A tryptophan lies in a loop at this site on SAMN02745752_01786, a UPF0225 protein from Gammaproteobacteria, along with nonpolar, acidic and basic side chains and a strand near the C terminus. The binder is a nanobody (VHH) whose variants are ranked in turn against the current lead. All structures and outcomes are computed predictions of the interface, not measurements.

Target sequence: MNHQPIPCPCGSGKNLANCCQPLHQGEAARTPEQLMRSRYSAYVLQLADYLLDTWHPETRPKGMNFIDNPDWQKLEVLSSGQQGTRGQVHFKAWYTTPKGLRCLEEKSGFIKQKGRWYYHSGLILEP

Starting nanobody: EVQLLESGGGEVQPGGSLRLSCAASGFIFFYLPMSWYRQAPGKQREWVSVITAHNSTEYAESVKGRFTISRDNAKNTLYLQMSSLRAEDTAVYYCAKSRSSVFSRSESDILYWGQGTLVTVKP

The predicted pose of the binder on its target:
Amino acid sequence: MNHQPIPCPCGSGKNLANCCQPLHQGEAARTPEQLMRSRYSAYVLQLADYLLDTWHPETRPKGMNFIDNPDWQKLEVLSSGQQGTRGQVHFKAWYTTPKGLRCLEEKSGFIKQKGRWYYHSGLILEP
Amino acid sequence: EVQLLESGGGEVQPGGSLRLSCAASGFIFFYLPMSWYRQAPGKQREWVSVITAHNSTEYAESVKGRFTISRDNAKNTLYLQMSSLRAEDTAVYYCAKSRSSVFSRSESDILYWGQGTLVTVKP
């Protein structure tokens, strides 16, 4: 482990060790936004098992790879909320291409089961 | 750069079988529904089948029971197994990537198309 703190990729302003890493190591997300931030960080860090484990079984992919994982630059959470066992997070995730900066915008749905939040599905918004 | 490269087309007798493949790159393949469309000579392009990230499938009525869509997320590849082929299945078949994680049959929801692969069912 290096001696310098690593900023959390999710952009919370906290170090990874005090933000998303505890969730990657098994701590349950307390809110849909916390889960979404930890999953964004998992895409940056290519943590396949974490992504699959936090995906709701109803919608979980049968497999994944990171061959075409974008060069993620920034996460911008626009809104989030929950009511009962349902959660929502609206975000923009920015990445670079040879043609410049691009954006993935998604309205994501989350489900809480047995005390744990899971990503269910999302609507990807295109201009 | 998004690329969708279809292959596996060719000539086949009525009642025969073919397997089409679509190699995808430049996007997070496992995240999105993927579709097959086809265009017969002189006709409008029509939807054939869709498969979601979790392998839920739907088919056009004209191909139901004869065609099977599948995906291999480890290889970023979409497949269409075609059997009991008929003359009316002759068309250029296209692999398609939508802009949404929720499937729609509308072509306006399709962001990228492959160049197509020709399937000819001989009379």
């Amino acid at each position: 482990m290096n001696h310098q703190p690593i900023p959390c990729p999710c952009g919370s302003g906290k170090n990874l060790a005090n933000c998303c890493q505890p969730l990657h190591q098994g701590e349950a997300a307390r809110t849909p936004e916390q889960l979404m931030r930890s999953r964004y960080s998992a895409y940056v860090l290519q943590l396949a098992d974490y992504l699959l484990d936090t995906w709701h079984p109803e919608t979980r992919p049968k497999g994944m790879n990171f061959i075409d994982n974008p060069d993620w630059q920034k996460l911008e959470v626009l809104s989030s909320g929950q009511q009962g066992t349902r959660g929502q997070v609206h975000f923009k995730a920015w990445y670079t291409t040879p043609k410049g900066l691009r954006c993935l915008e998604e309205k994501s749905g989350f489900i809480k089961q047995k005390g744990r939040w899971y990503y269910h599905s999302g609507l990807i918004l295109e201009p | 750069e998004v690329q969708l490269l279809e292959s596996g087309g060719g000539e086949v007798q009525p009642g025969g079988s073919l397997r089409l493949s679509c190699a995808a790159s430049g996007f997070i393949f496992f995240y999105l529904p993927m579709s097959w469309y086809r265009q017969a000579p002189g006709k409008q392009r029509e939807w054939v089948s869709v498969i979601t990230a979790h392998n839920s499938t739907e088919y056009a009525e004209s191909v139901k029971g004869r065609f099977t869509i599948s995906r291999d997320n480890a290889k970023n590849t979409l497949y269409l197994q075609m059997s009991s082929l008929r003359a009316e299945d002759t068309a250029v078949y296209y692999c398609a990537k939508s802009r949404s994680s929720v499937f729609s049959r509308s072509e306006s929801d399709i962001l990228y198309w492959g160049q197509g692969t020709l399937v000819t069912v001989k009379p």

Numbering is sequential along each chain and follows no antibody scheme. Substitutions are always in the binder.

The first candidate changes Phe27 to Arg in CDR1 and Ser101 to Thr in CDR3. Phe27 grazes target Asp68, and Ser101 hydrogen-bonds to the backbone of target Gly122. Introduce both and predicted binding improves greatly, making this the current lead. Arg27 rests against Asp68, plausibly helped by opposite charge, while Thr101 packs against target Ser121 and Gly122 and adds backbone pairing with the latter. Neither can be credited alone.

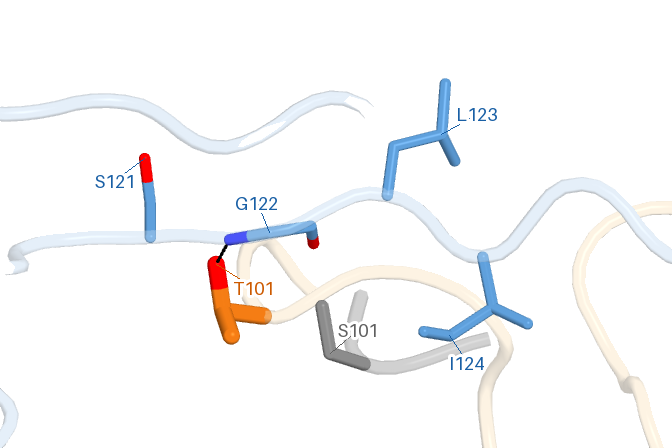
Ser101 to Thr, with the old side chain gray, the new one orange, and target Ser121 through Ile124 blue. In every panel, a dashed line is a polar contact in that particular model; a bond that most other predictions lack is treated as absent in the text.

Phe29 to Tyr and Phe30 to Trp alter CDR1, where Phe29 touches target Leu104 and Phe30 meets target Tyr43 and Met64. Their predicted consequence is worse binding, so the lead stays. Tyr29 adds target Ile124, but Trp30 trades its partners for target Asp68, suggesting that the larger ring fits the nonpolar patch poorly.

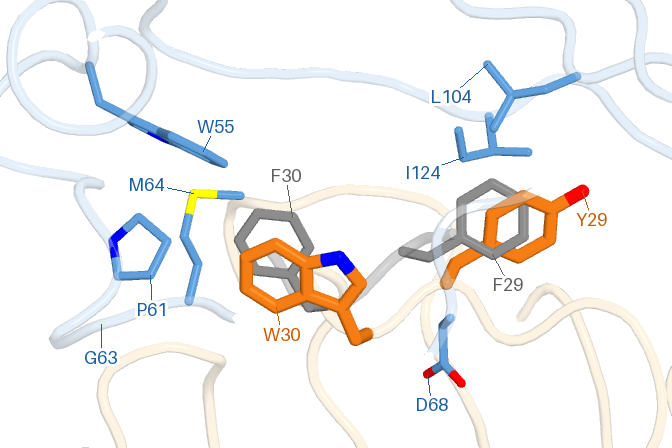
Phe29 to Tyr and Phe30 to Trp, with target Met64, Asp68, Leu104 and Ile124.

Tyr31 to Trp comes with Thr101 to His. Tyr31 lies against target Trp55 and hydrogen-bonds to target Glu106, while Thr101 bonds to target Gly122. Set against the current lead, the variant is predicted to be far inferior. It has no reliable modelled placement, and both replacements may be too bulky.

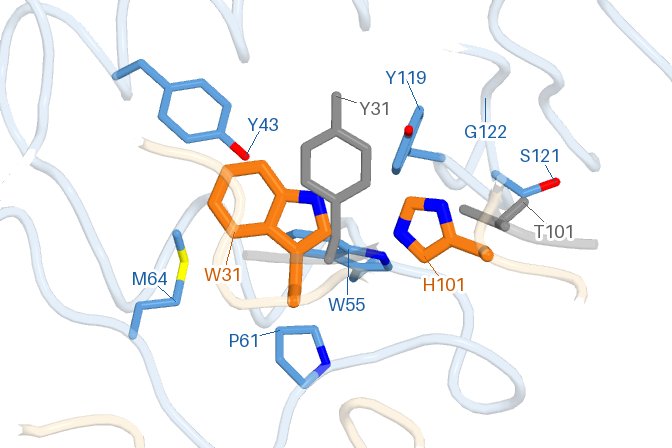
Tyr31 to Trp and Thr101 to His, with target Trp55, Tyr119 and Gly122.

Phe29 to Tyr is paired with Arg99 to Leu in CDR3. Phe29 touches target Leu104, and Arg99 lies along target Leu123 while bonding to the backbone of target Ile124. Introduce these and what you get is a steep decline in predicted binding. The complex is too uncertain to read, though leucine cannot supply arginine's side-chain hydrogen bonds.

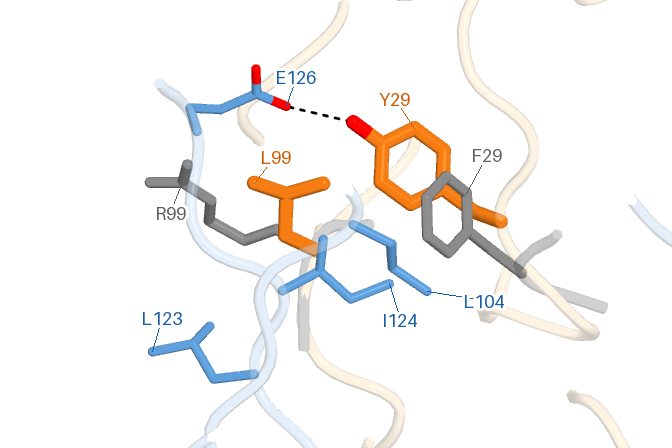
Phe29 to Tyr and Arg99 to Leu, with target Leu104, Leu123 and Ile124.

Asn55 to Glu changes a CDR2 residue that only brushes target Lys62. The computed consequence is better binding, and the substitution is kept. Glu55 now packs against Lys62, probably favored by complementary charge. Binder Phe29, Leu111 and Tyr112 also gain contact with target Pro127.

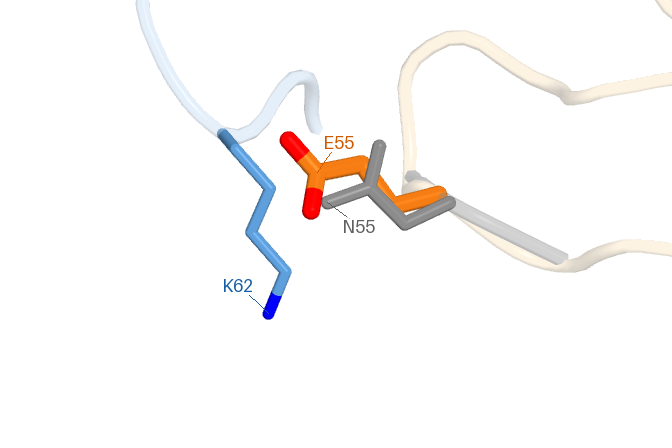
Asn55 to Glu, with target Lys62.

Arg99 to Phe and Thr101 to Leu replace residues that hydrogen-bond to the target strand at Ile124 and Gly122, respectively. Against the current lead, predicted binding is far inferior. No dependable arrangement emerges, but neither new side chain can hydrogen-bond, which may matter along this strand.

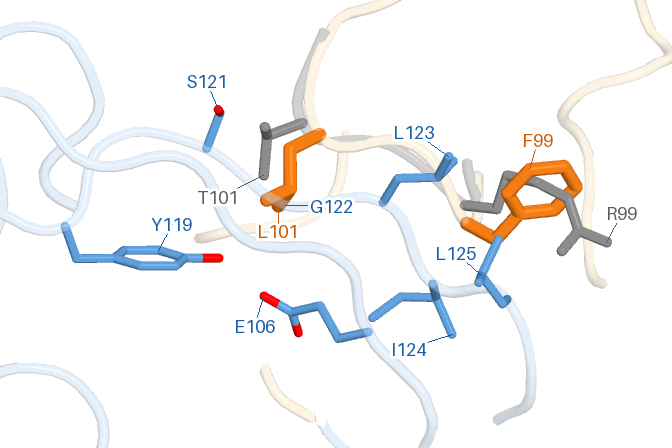
Arg99 to Phe and Thr101 to Leu, laid onto the earlier design's pose beside target Ser121 through Leu125.

Phe30 to His and Tyr31 to Thr alter the rings on target Trp55. Phe30 also touches target Pro61 and Met64, and Tyr31 bonds to target Glu106. Introduce the pair and modelled binding falls sharply. His30 contacts target Asn65 instead, Thr31 keeps Trp55 without the Glu106 bond, and contacts with target Pro127 disappear. The replacements probably cover this nonpolar patch too poorly.

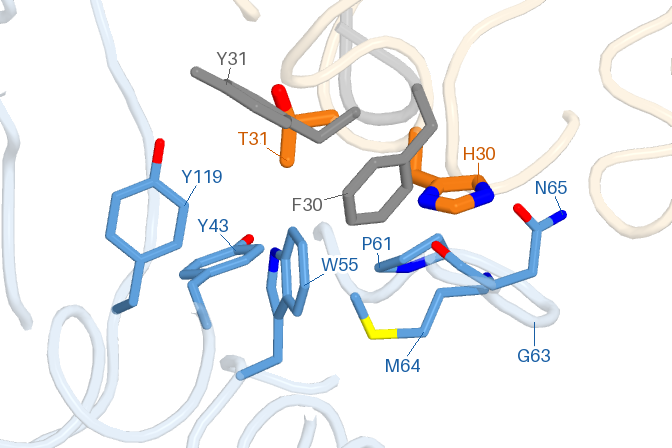
Phe30 to His and Tyr31 to Thr, with target Trp55, Pro61, Met64 and Asn65.

Thr101 to Val swaps a hydroxyl for a methyl where threonine touches target Ser121 and bonds to target Gly122. In consequence, predicted binding roughly holds, and the lead is unchanged. Valine keeps the backbone pairing and packs against target Thr59, Ser121 and Gly122, perhaps offsetting the lost side-chain hydrogen bond.

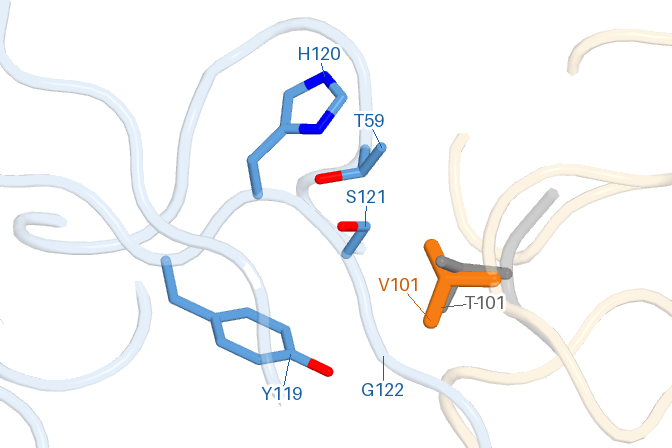
Thr101 to Val, with target Thr59, Ser121 and Gly122.

Ser100 to Arg lengthens a CDR3 residue in faint contact with target Gly122 and Leu123. Compared with the current lead, the variant is about equal in predicted binding and is not adopted. Arg100 rests on Leu123, but a salt bridge between binder Glu1 and target Arg102 is lost, possibly cancelling any gain.

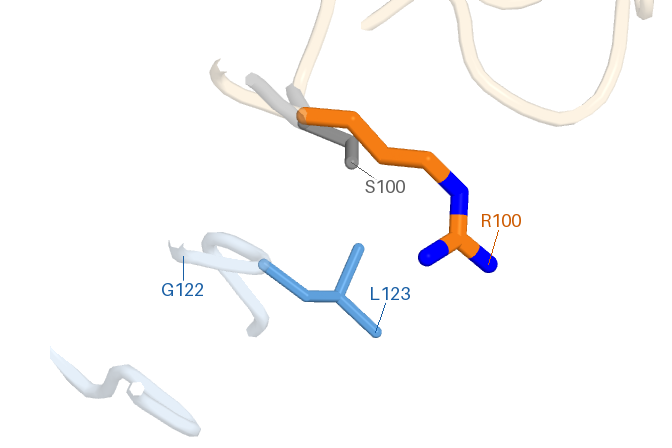
Ser100 to Arg, with target Gly122 and Leu123.

Phe29 to Tyr and Thr101 to Val are combined. Phe29 touches target Leu104, Ile124 and Pro127, and Thr101 sits at target Ser121 and Gly122. Introduce both and predicted binding improves, so both carry forward. Tyr29 keeps Leu104 and Ile124, Val101 adds target Thr59, and binder Ile28 gains target Pro70 and Trp72, while the Pro127 contacts go. Since valine alone is neutral, tyrosine or the combination is the likely cause.

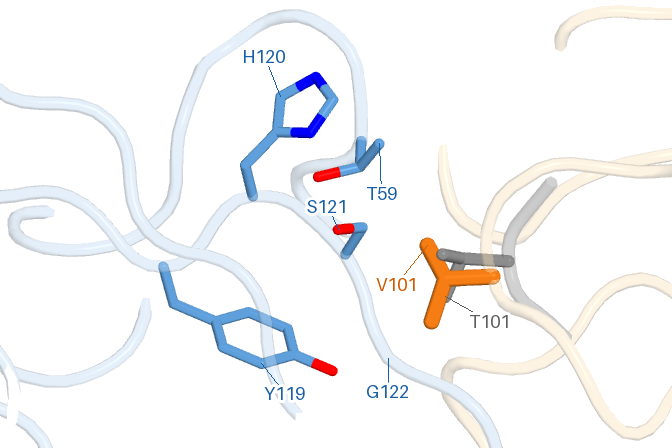
Thr101 to Val in the paired candidate, with target Thr59, Ser121 and Gly122.

Tyr29 to Val and Phe30 to Val remove neighboring rings, the first on target Leu104 and Ile124, the second among target Tyr43, Trp55, Pro61 and Met64. The predicted consequence is much worse binding. The model cannot place this nanobody with confidence; valine is probably too short to fill these spaces.

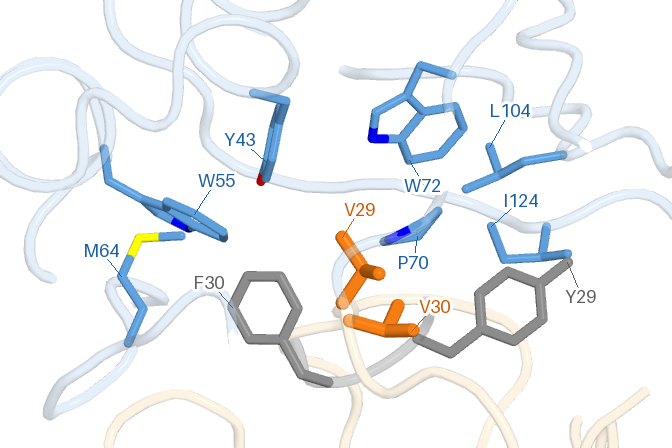
Tyr29 to Val and Phe30 to Val, laid onto the earlier design's pose with target Tyr43, Trp55, Leu104 and Ile124.

His54 to Asn in CDR2 accompanies Ser100 to Thr. His54 lies against target Glu58 and Thr59, while Ser100 skims target Gly122 and Leu123. Set beside the current lead, this variant has far inferior computed binding. Asn54 exchanges packing for a hydrogen bond to the Glu58 backbone, and Thr100 touches Leu123. Losing the ring may matter, but the contacts do not explain so large a drop.

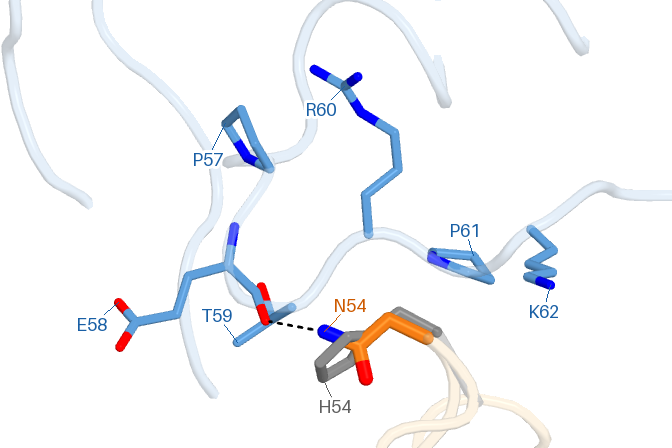
His54 to Asn, with target Pro57 through Lys62.

Ser100 to Arg returns, now alongside Tyr29 and Val101, with the serine still scarcely reaching target Gly122 and Leu123. Introduce it here and predicted binding improves, giving a new lead. Arg100 again packs against Leu123, and binder Tyr29 gains a hydrogen bond to target Glu126. Arginine's value thus seems to depend on the surrounding residues.

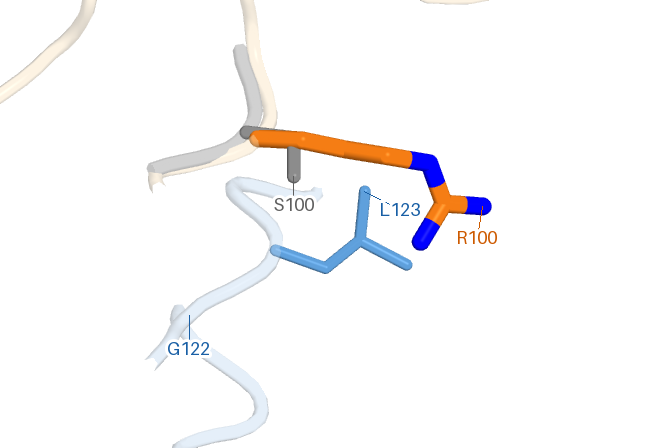
Ser100 to Arg, beside target Gly122 and Leu123.

Arg27 to Phe and Leu32 to Ile change CDR1, where Arg27 forms a salt bridge with target Asp68 and Leu32 touches target Ile124. Their consequence is a large predicted loss of binding, with no trustworthy bound structure. Removing the charge, branching the side chain nearer the backbone, or both could be responsible.

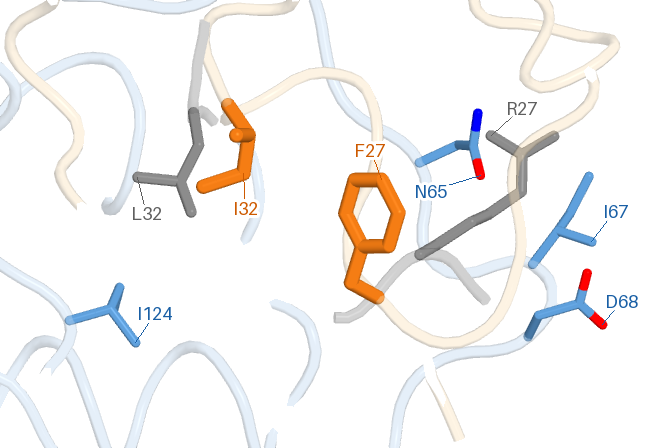
Arg27 to Phe and Leu32 to Ile, laid onto the earlier design's pose with target Asp68 and Ile124.

Ala53 to Asp in CDR2 joins Arg100 to Lys. Ala53 touches target Pro61 and pairs with the backbone of target Lys62, while Arg100 rests on target Leu123. Against the current lead, predicted binding is inferior. These contacts all persist and so offer no explanation, although a carboxylate beside nonpolar proline may be costly.

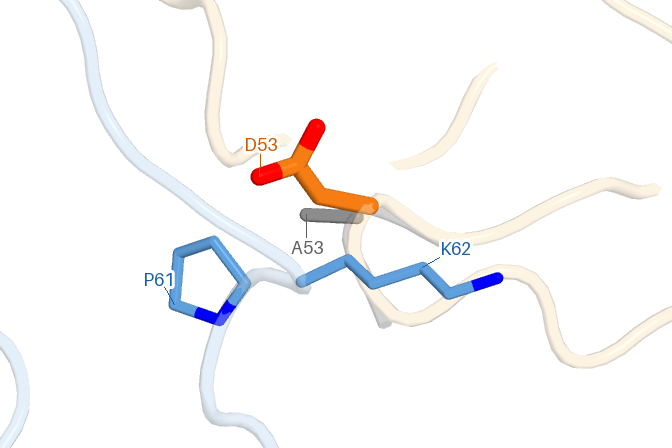
Ala53 to Asp, with target Pro61 and Lys62.

Tyr29 to Phe removes the hydroxyl from a residue that touches target Leu104 and Ile124 and bonds to target Glu126. Introduce it and predicted binding declines. Phe29 keeps Leu104 and meets target Pro127 but loses Ile124 and Glu126, and binder Ile28 leaves target Pro70, Trp72 and Tyr95. The hydroxyl appears to help seat CDR1.

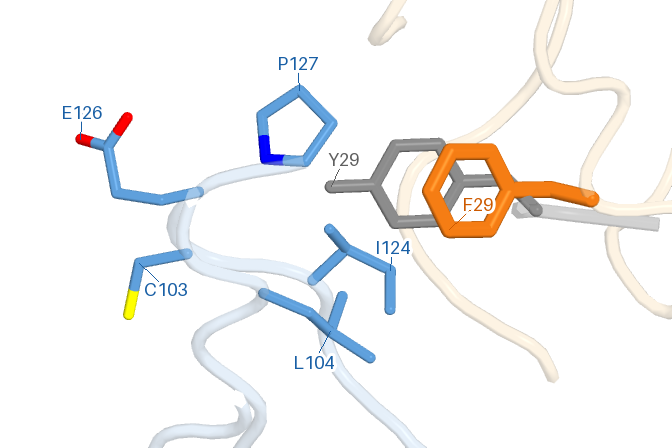
Tyr29 to Phe, with target Leu104, Ile124, Glu126 and Pro127.

Arg99 to Leu, by itself, replaces a residue lying along target Leu123 and bonding to the backbone of target Ile124 and Glu126. The modelled consequence is far worse binding, with the nanobody's position unresolved. Leucine could in principle keep the backbone pairing, so arginine's reach and side-chain hydrogen bonds are probably what count.

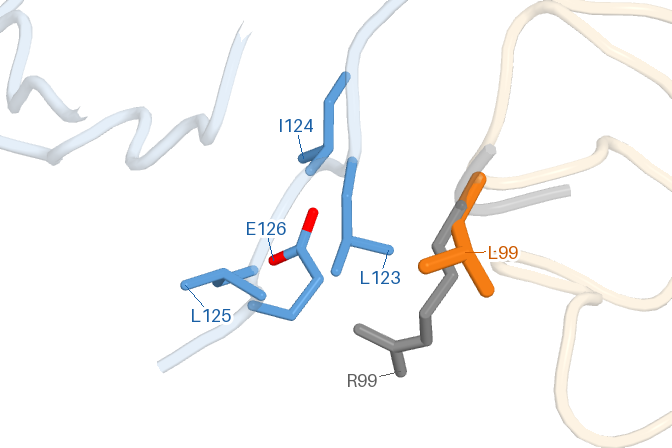
Arg99 to Leu, with target Leu123 through Glu126.

Tyr29 to Lys and, in CDR3, Leu111 to Ser change residues that both touch target Ile124, with Tyr29 also engaging target Leu104 and Glu126. Compared with the current lead, the variant is predicted to be far inferior. No credible complex results, plausibly because polar side chains cover Leu104 and Ile124 poorly.

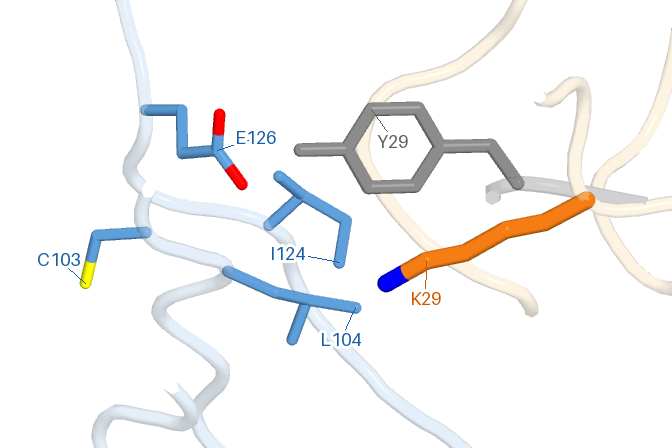
Tyr29 to Lys, laid onto the earlier design's pose with target Leu104, Ile124 and Glu126.

The best design overall carries Phe27 to Arg, Phe29 to Tyr, Asn55 to Glu, Ser100 to Arg and Ser101 to Val. Its interface is confidently modelled, and its predicted binding is far better than that of the starting nanobody.

Final sequence: EVQLLESGGGEVQPGGSLRLSCAASGRIYFYLPMSWYRQAPGKQREWVSVITAHESTEYAESVKGRFTISRDNAKNTLYLQMSSLRAEDTAVYYCAKSRRVVFSRSESDILYWGQGTLVTVKP

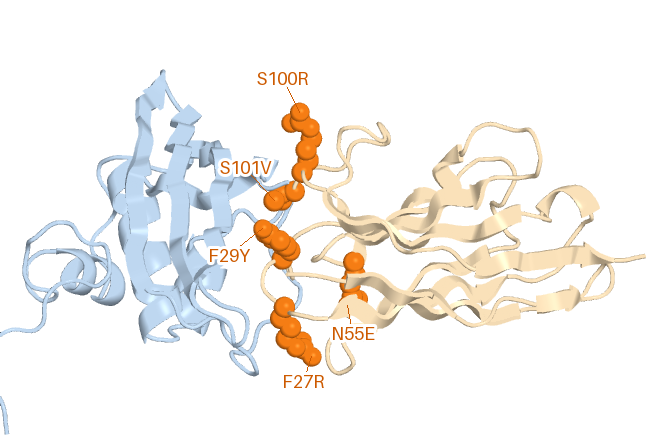
The whole final complex, with the target pale blue, the binder pale orange and side chains that differ from the start as orange spheres.

The predictions favor an aromatic CDR1: Tyr29 on target Leu104 and Ile124 with its hydroxyl at Glu126, Phe30 in the patch around target Trp55 and Met64, and Tyr31 spanning target Trp55 and Glu106. Binder Ile28, Leu32 and Leu111 add nonpolar packing. In CDR3 they favor backbone pairing with the target strand, with Arg99 bonding through its side chain too, a compact valine or threonine at 101, and Arg100 once Tyr29 and Val101 are present. Complementary charge suits the target's loops, with binder Glu55 at Lys62 and, less certainly, binder Arg27 at Asp68.

The predictions disfavor leucine at binder position 99 and removal of the Tyr29 hydroxyl from the final design. On the evidence of paired substitutions only, they also argue against shrinking the rings at 29 to 31, tryptophan at 30 or 31, bulk at 101, and disturbing Ala53 or His54.